Student: The target is a YbhB/YbcL family Raf kinase inhibitor-like protein from Lactobacillaceae: MQIQVPFALPNLPDEYGINQPADELIDGINLRSFPFTVTDLPKAAVTVAFSLIDHDTIPVVGFSWIHWLGANLPVTAGQVVVPDNASQTATFTQGTNTLPMIIDQIHQPTAFKQRGYDLTKHYAGPRPRGGVHAYRLTVTAVDTTLPVTSGYLYNEFLRMVEGHAVAQTHVNLLYAKK

The starting design is a 64-residue minibinder: MTLEEVLQKLKEHLYHYYKIKDFEVLEEAQEGGSYYLEIKDDQGDMYLVAIIVRDGRVRIIEIF

Computed backbone of the complex, before any changes:
Amino acid sequence: MQIQVPFALPNLPDEYGINQPADELIDGINLRSFPFTVTDLPKAAVTVAFSLIDHDTIPVVGFSWIHWLGANLPVTAGQVVVPDNASQTATFTQGTNTLPMIIDQIHQPTAFKQRGYDLTKHYAGPRPRGGVHAYRLTVTAVDTTLPVTSGYLYNEFLRMVEGHAVAQTHVNLLYAKK
Amino acid sequence: MTLEEVLQKLKEHLYHYYKIKDFEVLEEAQEGGSYYLEIKDDQGDMYLVAIIVRDGRVRIIEIF
Repeated sequence: MQIQVPFALPNLPDEYGINQPADELIDGINLRSFPFTVTDLPKAAVTVAFSLIDHDTIPVVGFSWIHWLGANLPVTAGQVVVPDNASQTATFTQGTNTLPMIIDQIHQPTAFKQRGYDLTKHYAGPRPRGGVHAYRLTVTAVDTTLPVTSGYLYNEFLRMVEGHAVAQTHVNLLYAKK
Repeated sequence: MTLEEVLQKLKEHLYHYYKIKDFEVLEEAQEGGSYYLEIKDDQGDMYLVAIIVRDGRVRIIEIF
């Protein structure tokens, strides 16, 4: 099982993170997800799930940052294709990222909450403050459709996938703020 | 904790991790002694910071 991207690894292109003009960002967040394709899937694979997580945040804030979660992507002709901007343009199950830790702490109406974007159930692009961060894309081949729906929490996914994962792989996507 | 004390903790955090020496607060919200700030740092960069105050301890959370 392999992850293929239409750009040179290990660097995630600027277009998918903070290194864009402010008018291409929503409150400083890039919503445009990068494309990838999963190939050489096991015969037993029915669906694919994936996570995009920054573990380099642990020294700074004490926890990893979840940037994107997807599940129940159907295997077709031995592969799964995730096109450019699929988080906004495609229909598949997407989990909750880490943004609610900040957004849900605000009880007063703010411009951020008032914009009506659902930033929490989609791709939230890299915006590292200092240094190069590794954004770890992990793909899991699953032998069934999992009982999760959009907005699912990563811990719920980990519980539901137990005993159903038939292969797993990852790539690290490096990104730094220019 | 007071806003002044919280901002001093934030200043120490930003200097420790990023060598940012100063910032200005553009917007502020407060809940239960915790602070949620939109700031502009001395390099002109804008970002949201949550400063969670609980049991006399401060936890600083950023968007990455």

How does it sit?

Tutor: Its fourth strand and tail lie against the target's Phe63, Trp65 and Ile102, while binder Asp41 and Asp45 form salt bridges with target Arg129. All structures and outcomes here are computed predictions, untested by experiment.

Student: Binder Phe64, in the tail, touches target Thr57, Val60, Val61, Trp65 and His133. Would Phe64Gln change binding?

Tutor: Yes, this candidate is predicted to bind more strongly, and becomes the current lead. Gln64 keeps target Thr57, Val61 and Trp65, and its backbone hydrogen bond moves from His67 to Arg127. A slimmer residue may seat the tail better.

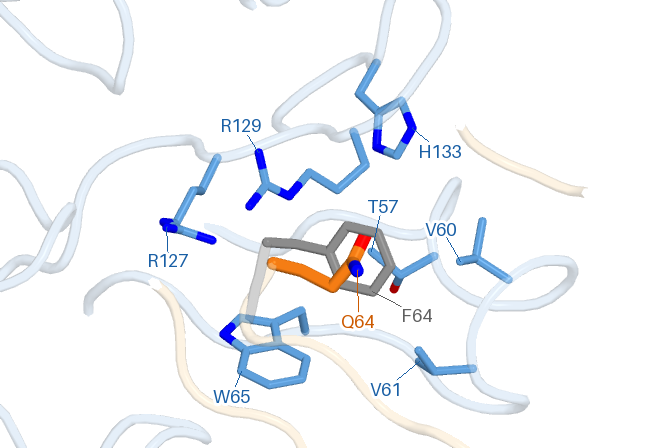
Phe64Gln near target Val61, Trp65 and Arg127, with the old side chain gray, the new orange and target residues blue. The close-ups each come from a single predicted structure, whose polar contacts are dashed; the text goes by what most predictions agree on, which may be fewer bonds.

Student: Binder Tyr36 touches target Gln105, while binder Ile61 and Ile63 meet the hydrophobic patch around target Trp65. Weaker or stronger with Tyr36Ser, Ile61Lys and Ile63Glu?

Tutor: Weaker, in the model. Glu63 gains a salt bridge to target Arg127, but placing charges against that patch may cost more. No single mutation can be blamed.

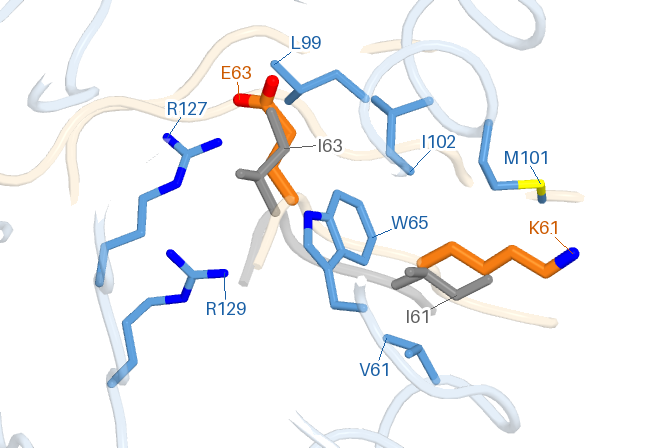
Ile63Glu and Ile61Lys near target Trp65, Met101 and Arg127.

Student: What's the likely effect of Gln64His, replacing the glutamine against target Thr57, Val61 and Trp65?

Tutor: A predicted loss in binding. Histidine keeps the backbone bond but loses target Val61, perhaps because its ring adapts less easily.

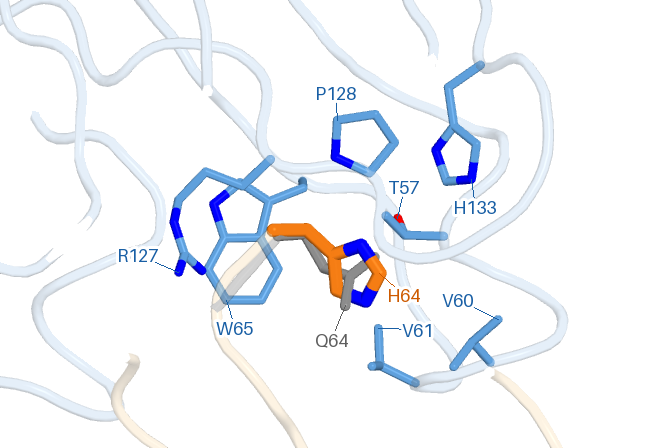
Gln64His near target Thr57, Val61 and Trp65.

Student: Binder Met46, on strand three, hydrogen-bonds to target Arg127 through its backbone. Where does Met46Ile stand?

Tutor: Level with the current lead in predicted binding, so the lead is unchanged. The bond survives, presumably because it needs no particular side chain.

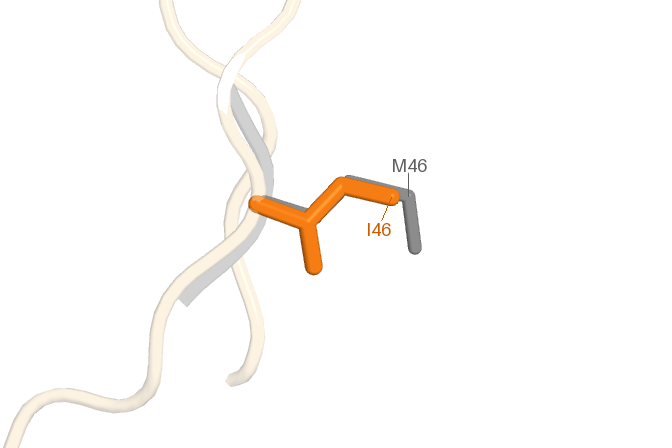
Met46Ile, with no target residue close enough to draw.

Student: Binder Ile60, on strand four, has no lasting contact with the target. What happens to affinity with Ile60Met?

Tutor: Predicted affinity falls sharply, and no reliable complex emerges. The contacts don't explain this; isoleucine may support the binder's own fold.

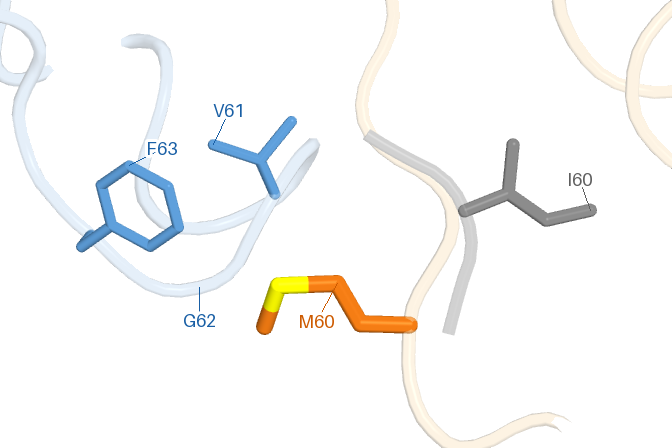
Ile60Met laid onto the current lead's pose, near target Val61, Gly62 and Phe63.

Student: On the same strand, Glu62 only grazes target Val61, Trp65 and Ile102. Does Glu62Ile tighten or loosen the modelled complex?

Tutor: It loosens it. Ile62 rests against target Arg129, but the binder shifts and loses its Met46 backbone bond. A hydrocarbon seems a poor partner for that arginine's charge.

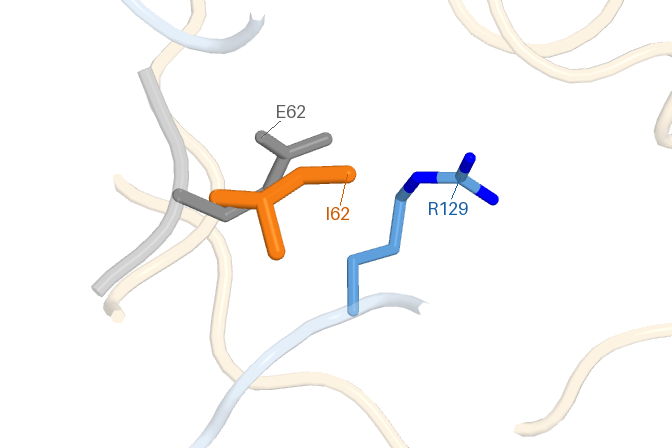
Glu62Ile near target Arg129.

Student: Binder Leu48, on strand three, nestles against target Ile102, Ile103 and Phe112. Would Leu48Ser bind any differently?

Tutor: Yes, more weakly, by prediction. Serine merely brushes target Asp27 and Arg127, and the binder moves, probably for want of a hydrophobic anchor.

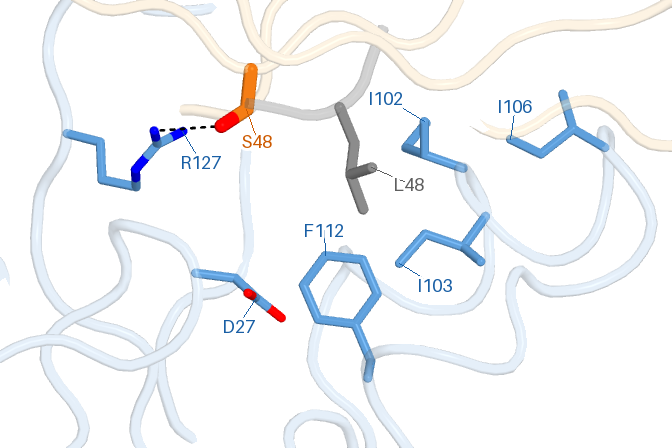
Leu48Ser near target Ile102, Ile103 and Phe112.

Student: Weaker or stronger with Ile60Tyr, back at the isoleucine without a regular target partner?

Tutor: Much weaker, in the model, with no convincing placement. As with methionine, the strand may need isoleucine's compact, branched shape.

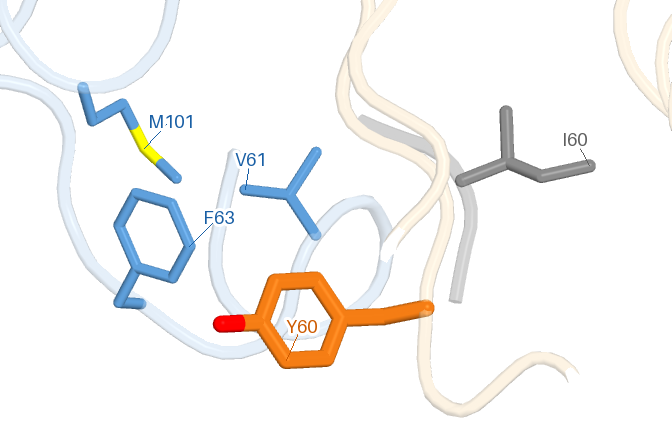
Ile60Tyr laid onto the current lead's pose, near target Val61, Phe63 and Met101.

Student: What's the likely effect of Glu62Val, replacing the glutamate that skims the target?

Tutor: A large predicted loss in binding, leaving no dependable contacts to read. Valine generally suits strands, so the missing charge may be the trouble.

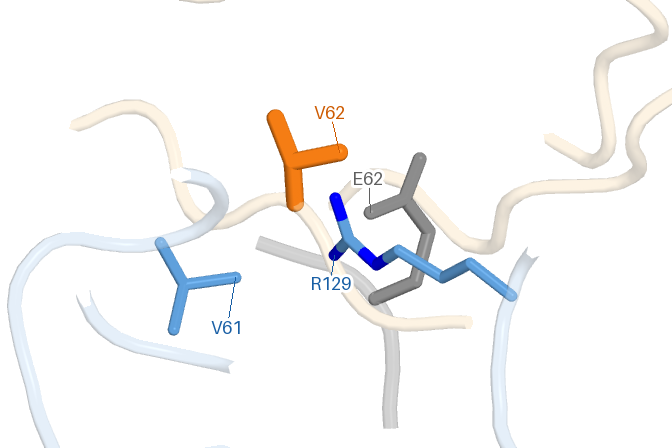
Glu62Val near target Val61 and Arg129.

Student: And where does Glu62Leu, at that same lightly touching position, stand?

Tutor: Far behind the current lead in predicted binding, with its placement uncertain. This position appears to disfavor hydrophobic side chains, however they branch.

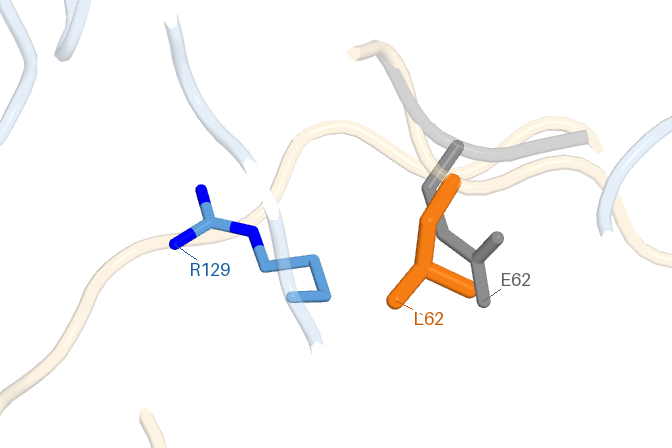
Glu62Leu near target Arg129.

Student: Binder Glu38, on strand two, sits near target Asp27, another negative charge. What happens to affinity with Glu38Lys?

Tutor: Predicted affinity holds steady, so the mutation is not kept. Lys38 forms a salt bridge with Asp27, but binder Arg59 leaves target Phe63 and binder Gln64 loses its backbone bond, possibly cancelling the benefit.

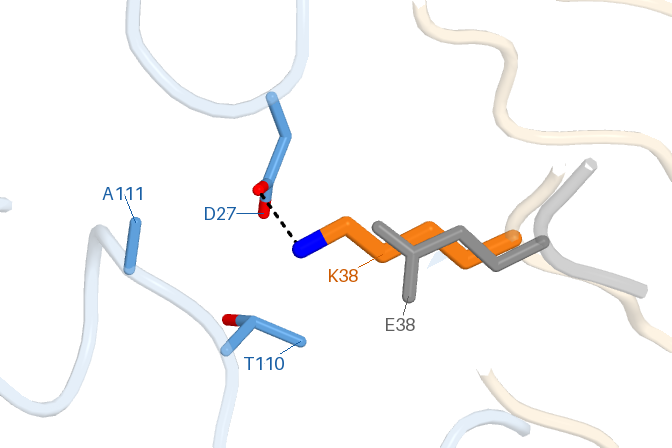
Glu38Lys near target Asp27, Thr110 and Ala111.

Student: Binder Tyr36 meets target Gln105, binder Tyr47 lies along target Arg127 and Arg129, and binder Ile61 touches target Val61, Phe63, Trp65 and Met101. Do Tyr36Lys, Tyr47Ile and Ile61Phe tighten or loosen the modelled complex?

Tutor: They loosen it greatly, and no trustworthy arrangement remains. Phenylalanine might crowd the patch, but the mutations' effects cannot be separated.

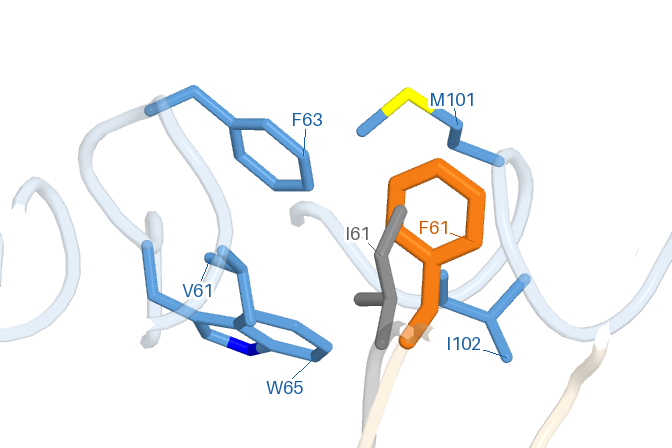
Ile61Phe near target Val61, Phe63 and Trp65.

Student: Would Tyr47Asp, Val49Gly and Arg59Ile change binding? Tyr47 lies on those arginines, Val49 grazes target Ile102, and Arg59 touches target Phe63 and hydrogen-bonds to target Val61's backbone.

Tutor: Yes, predicted binding is far weaker, with no clear docking position. Glycine may destabilize strand three while the other mutations remove contacts.

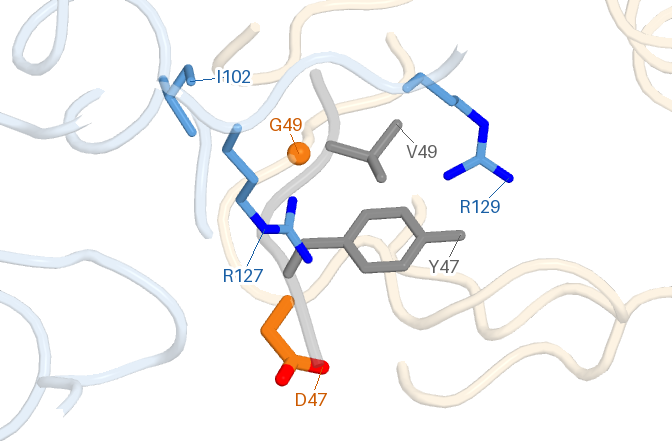
Tyr47Asp and Val49Gly near target Ile102, Arg127 and Arg129.

Student: Binder Glu31, on strand one, hydrogen-bonds to target His107. Weaker or stronger with Glu31Met, plus Tyr47Gln at the arginines and Gln64Val by target Thr57, Val61 and Trp65?

Tutor: Weaker, as computed. Met31 touches His107 without the bond, Gln47 loses target Arg127, and Val64 loses target Val61. Any of these could contribute.

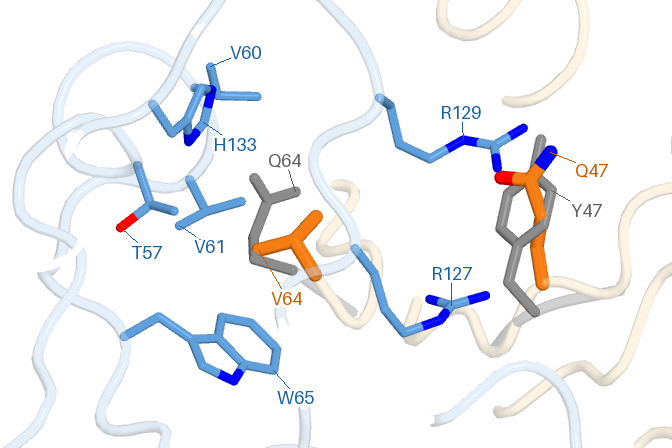
Gln64Val and Tyr47Gln near target Val61, Trp65, Arg127 and Arg129.

Student: What's the likely effect of Met46Ile, Glu62Asp and Ile63Ser? Met46 has its backbone bond, Glu62 makes little contact, and Ile63 touches target Ile29, Trp65 and Leu99.

Tutor: A large predicted gain in binding, making this the current lead. Asp62 forms a salt bridge with target Arg129. Ser63 keeps target Trp65, hydrogen-bonds to Arg127 and bonds through its backbone to Arg129. Ile46 hardly reaches the target and was neutral alone, so the polar pair probably matters most, though their shares are unknown.

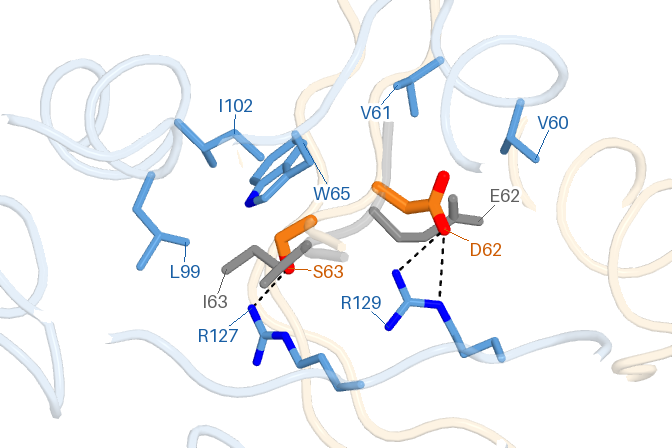
Ile63Ser and Glu62Asp near target Trp65, Arg127 and Arg129.

Student: Where does Ser63Thr stand, adding a methyl to that serine beside target Trp65 and the arginines?

Tutor: Far behind the current lead in predicted binding. Thr63 still bonds to target Arg127 and adds Leu99, but its backbone bond switches from Arg129 to Arg127. The methyl may displace the tail, though the contacts hardly explain so large a loss.

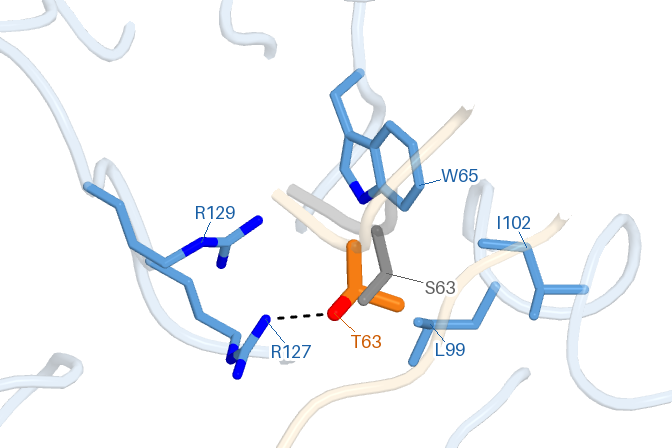
Ser63Thr near target Trp65, Leu99, Arg127 and Arg129.

Student: Binder Tyr36, on strand two, now touches target Gln105 and Ile106. What happens to affinity with Tyr36Leu?

Tutor: Predicted affinity rises, and this becomes the current lead. Leu36 contacts target Ile102, Ile106, Phe112 and Lys113, while binder Glu27 gains a salt bridge with target Arg115. Leucine seems to fit this largely hydrophobic surface better.

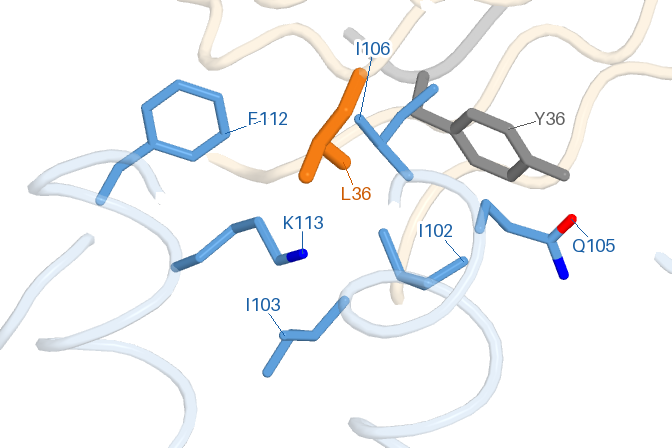
Tyr36Leu near target Ile102, Ile106, Phe112 and Lys113.

Student: Which candidate is best overall?

Tutor: The one carrying Tyr36Leu, Met46Ile, Glu62Asp, Ile63Ser and Phe64Gln, predicted to bind far better than the start, with a confidently modelled interface: MTLEEVLQKLKEHLYHYYKIKDFEVLEEAQEGGSYLLEIKDDQGDIYLVAIIVRDGRVRIIDSQ

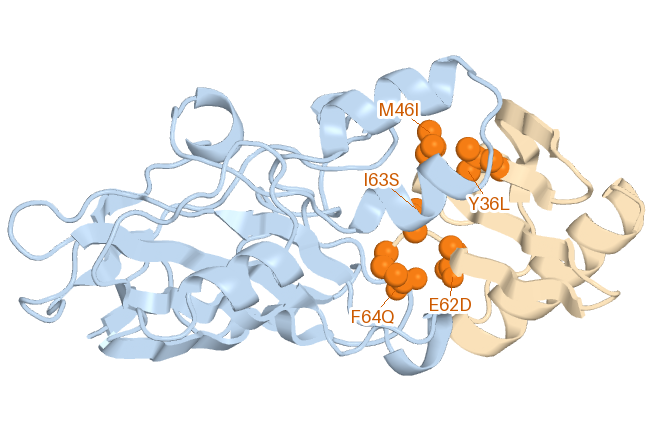
The final complex, with the target pale blue, the binder pale orange and side chains that differ from the start as orange spheres.

Student: So what does this target want from a binder?

Tutor: The predictions favor leucines at binder positions 36 and 48 against target Ile102 and Phe112, with binder Ile61 retained against target Val61 and Phe63. For target Arg127 and Arg129, they favor short polar partners, binder Asp62 and Ser63, alongside Tyr47. A flexible Gln64 suits the tail, reaching target Thr57, Val61 and Trp65.

They argue against hydrophobic residues at binder position 62, serine at 48, threonine at 63 and rings at 64, and against replacing Ile60, even though it makes no lasting contact with the target.